Changing a minibinder against an ASCH domain protein

The binder covered a patch of beta strands and neighbouring loops on an ASCH domain-containing protein from an unclassified Caudoviricetes virus. This surface offered an exposed strand edge and hydrophobic side chains set among charged ones, many of them acidic.

Target sequence: MQRIRLKGDHFDKVLRGAGAVIRISKKTPDLGEAVLWCENVPPYEVKVIIDRITILPWETLNPYDIGKTGFKGTGILREALENFYDIKIKPRQTVRMIEFFKDEDNDG

Starting binder, 73 residues: MIITRKISFVTLVRFAQRRKKISKTALRILKKQHKEGYYSPENKEFAEELIKLYENGEDTSKIIAKILKIPEQ

The two are predicted to dock like this:
């Protein structure tokens, strides 16, 4: 099962109900079952089912897309990503939007 | 350029079958995709029936078997 590492603020938002994350990575996960994880934030792992993956320019993200991530605005998300990746995000920067549902059907 | 990939109807139904019970998470994804209008007419009908059976707490094994039926002559 694929494992996707999240920074703590992204992971915390997932714990609070966010249904998407934005990544700037050349590696694209697969659709289906996955584990989102963060070593610093209990419960450290969340099982999800990834139902949609979109590769798009940063400038094409709309407020609805941003809202799915649990971030309060585009600027806050940009600043978080720039600090995490140590980059400056340009309008045409390729990003990956990974949408999912928490897998509530855990080993039962 | 914008590239989007979505989990398929058959894959969702297989998740439900493999768990040997109605998958709550697979149902949520199925409802989302059905509302968005992605399915062929045949799969739309299958999805509607599957959702109805799940919500009524009824057995889904027959319709799942029909959807996953291996083609043979």
């Amino acid at each position: 099962m694929q494992r996707i590492r999240l920074k703590g603020d992204h992971f915390d938002k997932v714990l609070r109900g966010a249904g998407a994350v934005i990544r700037i990575s050349k590696k694209t996960p697969d659709l289906g079952e996955a584990v989102l994880w963060c070593e610093n934030v209990p419960p450290y792992e969340v099982k999800v089912i990834i139902d949609r993956i979109t590769i798009l320019p940063w400038e094409t993200l709309n407020p609805y897309d941003i809202g799915k991530t649990g971030f309060k605005g585009t600027g806050i998300l940009r600043e978080a990503l720039e600090n995490f990746y140590d980059i400056k995000i340009k309008p045409r920067q390729t990003v990956r939007m990974i949408e999912f549902f928490k897998d509530e059907d855990n080993d039962g | 350029m914008i590239i989007t990939r979505k989990i398929s109807f058959v894959t969702l139904v297989r998740f439900a079958q493999r768990r040997k019970k109605i998958s709550k998470t697979a149902l949520r994804i199925l409802k989302k995709q059905h509302k968005e209008g992605y399915y062929s007419p045949e799969n739309k009908e299958f999805a509607e029936e599957l959702i109805k059976l799940y919500e009524n707490g009824e057995d889904t094994s027959k319709i799942i078997a029909k959807i996953l039926k291996i083609p043979e002559q």

In the starting model, the binder's first strand paired with the target's backbone at Asp51, Ile53 and Ile55. Its first two helices lay over the target's Glu33, Ile49 and Phe101. All structures and outcomes here were computed, with a structure predictor's rating of each interface standing in for measured binding. Each step altered the best design so far, called the incumbent.

Step 1. I22L changed a binder loop residue that had no steady contact with the target. The variant scored above the starting design and became the incumbent. Leu22 made no lasting contact either, while the binder's Arg19 lost its salt bridge to the target's Asp105 and the binder's Tyr38 lost its hydrogen bond to the target's Arg52. These contacts did not explain the gain, though leucine may have suited the loop's shape.

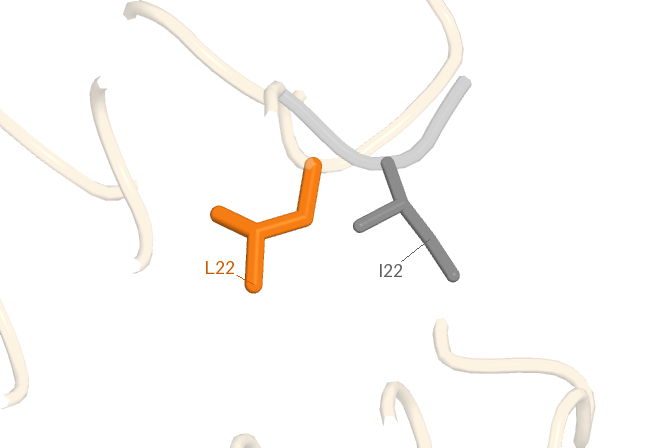
I22L, with no target residue near enough to draw; close-ups show the old side chain in gray, the new in orange and target residues in blue. In every panel, a dashed line is a polar contact in that particular model; the discussion ignores those that don't recur across predictions.

Step 2. K32Y replaced a lysine in the second helix that formed salt bridges with the target's Asp51 and Glu99, rested on Phe101 and sat near the like-charged Arg52. The result was about level with the incumbent, which stayed. Tyr32 kept only the Phe101 contact, and the binder's Glu36 lost its salt bridge to Arg52. Binder residues 23 to 25, however, gained hydrogen bonds to the target's Asp105, perhaps offsetting those losses.

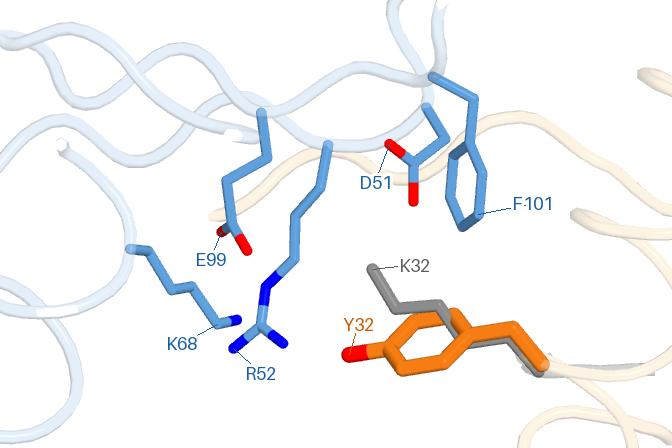
K32Y with the target's Asp51, Arg52, Glu99 and Phe101.

Step 3. R5I and K6P came together in the binder's strand. Arg5 had leaned on the target's Leu31 and paired with its Ile53 through the backbone, while Lys6 lay against the target's positive Arg52. The pair made little difference and was not kept. Ile5 preserved the backbone bond, Pro6 only grazed the target, and the binder's Ile7 picked up the Leu31 contact. The surviving strand pairing probably mattered more than either side chain.

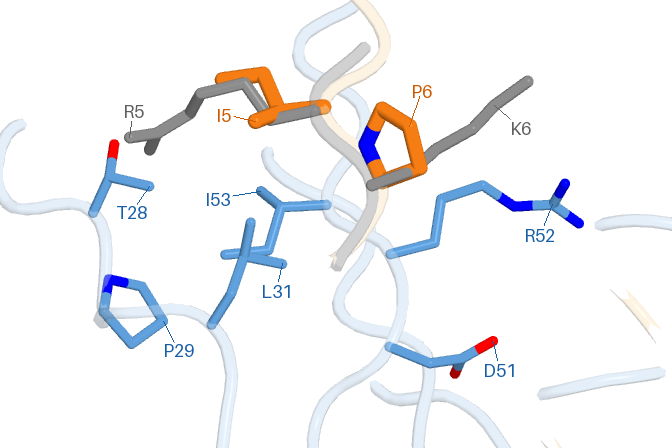
R5I and K6P near the target's Leu31, Asp51, Arg52 and Ile53.

Step 4. M1W and I29Y introduced two large aromatic residues. Met1 had only brushed the target's Ile55, Leu56 and Pro57, whereas Ile29, in the second helix, nestled against its Ile49, Asp51 and Phe101. This variant scored far below the incumbent and was dropped. The model could not place it with confidence. Crowding by tyrosine at the centre of the interface was a plausible cause, but the tryptophan could not be ruled out.

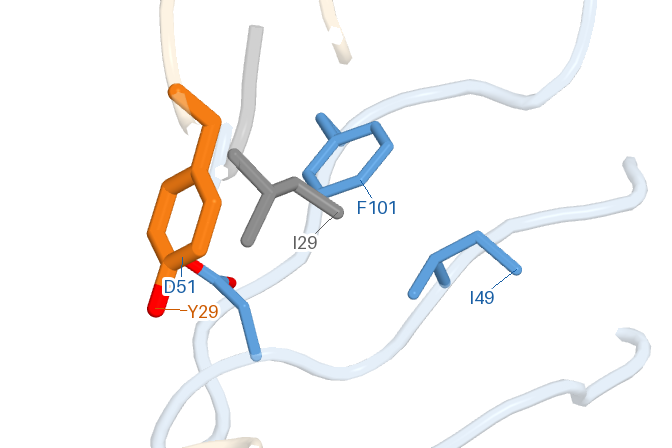
I29Y with the target's Ile49, Asp51 and Phe101.

Step 5. E36D shortened an acidic side chain in the second helix that formed a salt bridge with the target's Arg52. It scored below the incumbent and was discarded. Asp36 still made the bridge, so the contacts gave no clear explanation. With one carbon fewer, aspartate may have reached the arginine less comfortably.

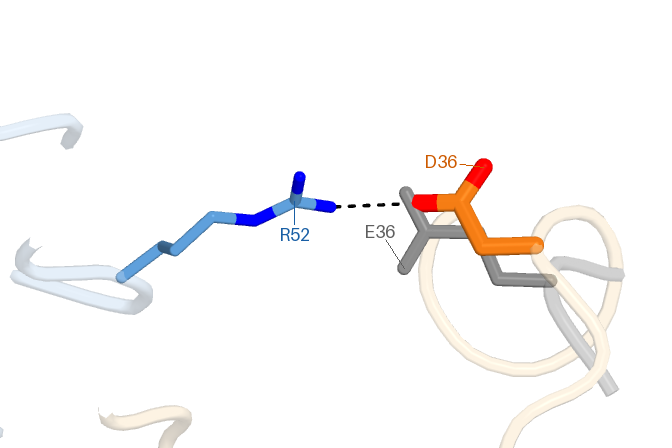
E36D beside the target's Arg52.

Step 6. K24R and R28Q both altered the second helix, where Lys24 had lightly touched the target's Asp107 and Arg28 had lain on its Phe101. Together they scored above the incumbent and were carried forward. Arg24 just reached the target's Glu104, and Gln28 stayed on Phe101, so this contact evidently needed no positive charge. With contacts so similar, the source of the gain was unclear, and neither change could claim it alone.

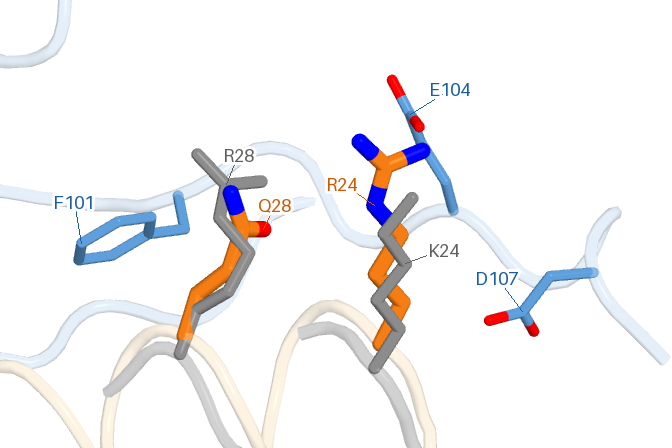
K24R and R28Q with the target's Phe101, Glu104 and Asp107.

Step 7. E36D was tried on the new incumbent, whose Glu36 still paired with the target's Arg52. The variant came in below it and was set aside. This time Asp36 held no steady contact, although the binder's Thr4 gained a hydrogen bond to the target's Thr54. The shorter reach was again the likely handicap.

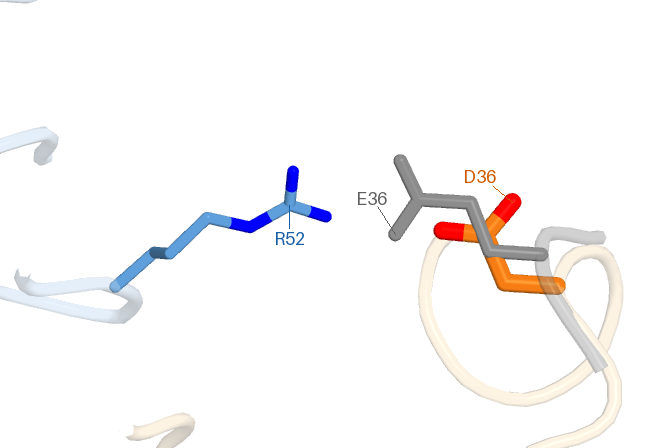
E36D and the target's Arg52.

Step 8. K32H put histidine in place of the lysine that bridged the target's Asp51 and Glu99 and touched Phe101. It scored below the incumbent, so lysine remained. His32, shorter and mostly uncharged, retained only Phe101, and the bridge from the binder's Glu36 to the target's Arg52 also disappeared. Tyrosine had lost the same bridges at no clear cost, but it offered a larger ring and came with new hydrogen bonds elsewhere. Histidine seemed to bring no such compensation.

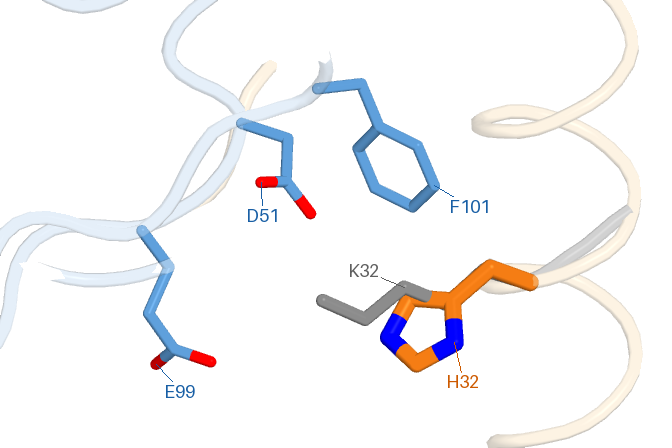
K32H with the target's Asp51, Glu99 and Phe101.

Step 9. T4I and T25A replaced two threonines. In the strand, Thr4 had rested on the target's Arg52. In the second helix, Thr25 had touched the target's Ile49, Phe101 and Asp103 and hydrogen-bonded to the backbone of Lys102. The double change scored above the incumbent and took its place. Ile4 stayed against Arg52, and Ala25 kept the packing without the hydrogen bond. Isoleucine suits strands and alanine suits helices, so either might have steadied the binder, but their effects were not separated.

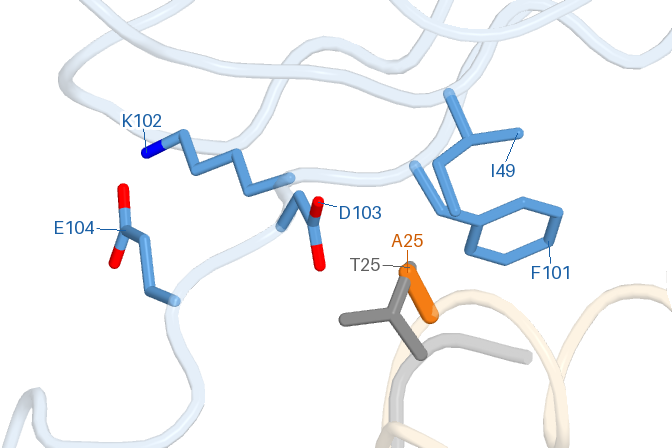
T25A among the target's Ile49, Phe101, Lys102, Asp103 and Glu104.

Step 10. E36D was combined with E42Q. Glu36 had its salt bridge to the target's Arg52, while Glu42, in the third helix, had no stable contact. The combination ended below the incumbent and was not adopted. Neither new residue held on to the target. Since E36D alone had already cost ground, it was the likelier cause.

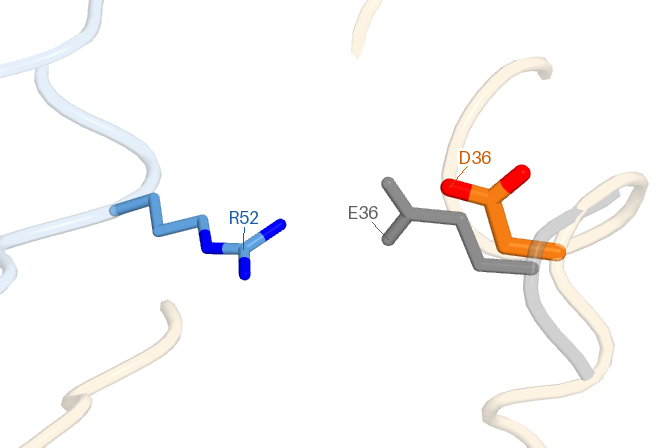
E36D near the target's Arg52.

Step 11. K32H was applied to the updated incumbent, in which Lys32 still met the target's Asp51, Glu99 and Phe101. The variant fell far below it and was rejected. No reliable pose emerged, leaving no new contacts to read. Histidine presumably again failed to make up for the salt bridges, though why the penalty grew was unclear.

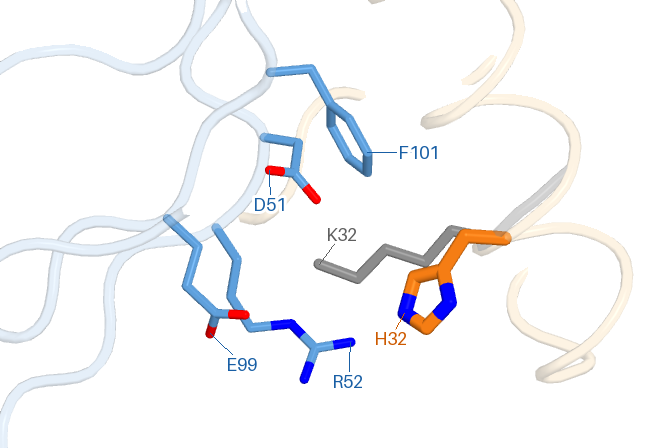
K32H laid onto the incumbent's pose, with the target's Asp51, Arg52, Glu99 and Phe101.

Step 12. E36D was made alone on the same incumbent, shortening the partner of the target's Arg52. The incumbent stayed, as the variant scored below it. Asp36 lost the bridge, and a regained hydrogen bond from the binder's Tyr38 to Arg52 apparently did not repay it. Matching the charge seemed insufficient without glutamate's length.

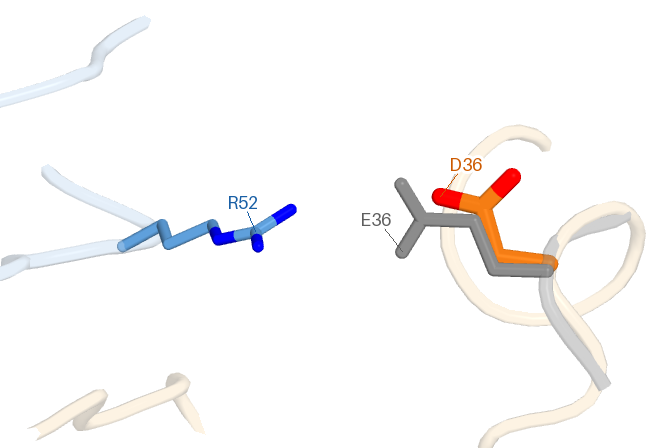
E36D shown with the target's Arg52.

Step 13. F15I removed an aromatic ring in the first helix that had pressed on the target's Gly32, Glu33 and Ile49. Scoring above the incumbent, this variant replaced it. Ile15 touched only Glu33, while the binder's Ile7 gained packing against the target's Leu31. The smaller side chain may have let the neighbouring parts settle more snugly, despite touching less itself.

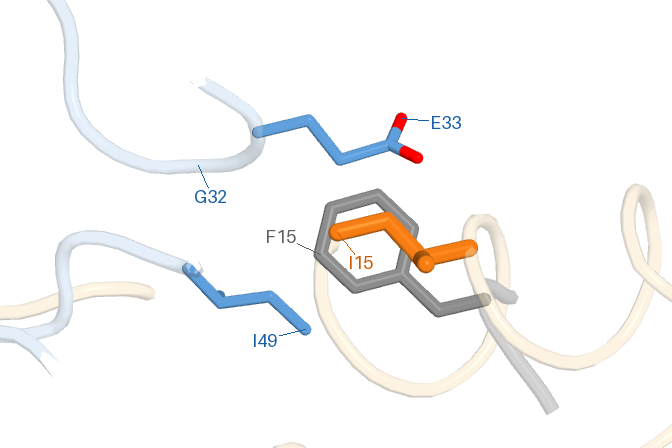
F15I with the target's Gly32, Glu33 and Ile49.

Step 14. R5Y came with Y38F. Arg5 had contacted the target's Leu31 and the backbone of Ile53, and Tyr38, in a loop, had only skimmed the target's Arg52. The variant scored about the same as the incumbent and was not retained. Tyr5 kept both contacts and added packing on Ile53, while Phe38 had no steady partner. Neither side chain appeared decisive, although opposing effects could have cancelled.

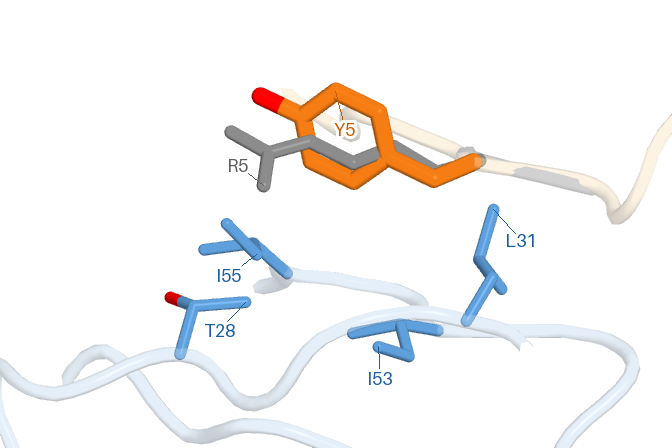
R5Y with the target's Thr28, Leu31, Ile53 and Ile55.

Step 15. R19Y and Q28E changed the first and second helices. Arg19 had formed salt bridges with the target's Glu33 and Asp103, close to its positive Lys47, and Gln28 had rested on the target's Phe101. The pair scored far below the incumbent and was abandoned. Its placement was too uncertain to yield contacts. Removing a positive charge and adding a negative one probably suited this acidic region poorly, but the blame could not be divided.

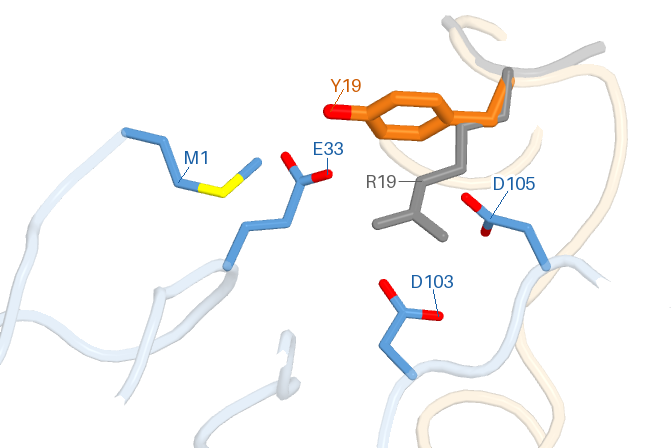
R19Y laid onto the incumbent's pose, with the target's Met1, Glu33, Asp103 and Asp105.

Step 16. R5Y was tested alone, replacing the arginine that touched the target's Leu31 and paired with Ile53. It scored on a par with the incumbent, and arginine stayed. Tyr5 spread over the target's Leu31, Ile53 and Ile55 and kept the backbone bond. As with isoleucine earlier, the position seemed tolerant while the strand remained paired.

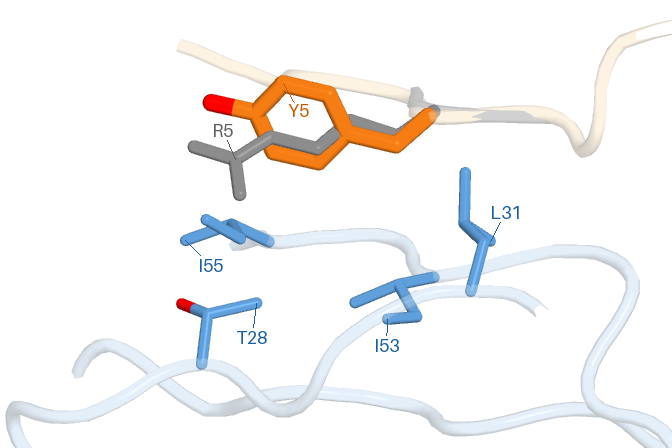
R5Y beside the target's Thr28, Leu31, Ile53 and Ile55.

The best design was the one from step 13, carrying T4I, F15I, I22L, K24R, T25A and R28Q. It scored far above the start, and its interface was predicted with confidence.

Final binder: MIIIRKISFVTLVRIAQRRKKLSRAALQILKKQHKEGYYSPENKEFAEELIKLYENGEDTSKIIAKILKIPEQ

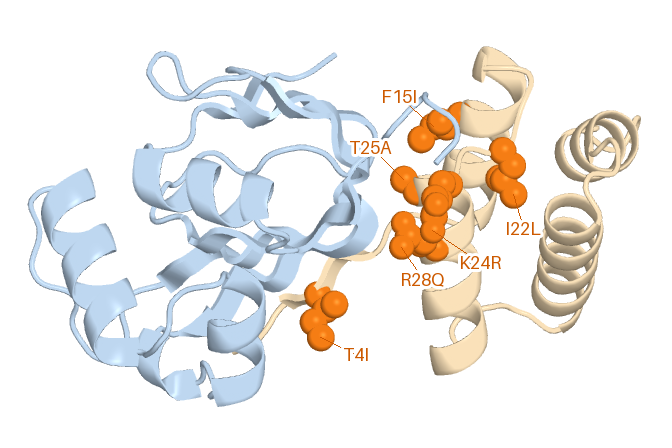
The final complex, with the target in pale blue, the binder in pale orange and side chains that differ from the start as orange spheres.

For this target, the predictions favored a binder strand whose residues 3, 5 and 7 paired with the target's Ile55, Ile53 and Asp51, with some freedom of side chain at position 5. Over the target's Ile49 and Phe101, the best design placed compact nonpolar residues, Ala25 and Ile29, with Gln28 alongside. Isoleucine was preferred to phenylalanine at binder position 15.

Around that core, the predictions favored long charged side chains: binder Arg18 and Arg19 toward the target's Glu33, with Arg19 also reaching Asp103; binder Lys32 toward the target's Asp51 and Glu99, though tyrosine was tolerated; and binder Glu36 toward the target's Arg52. The clearest things to avoid were aspartate at 36 and histidine at 32. M1W with I29Y, and R19Y with Q28E, were strongly disfavored, but were tested only as pairs.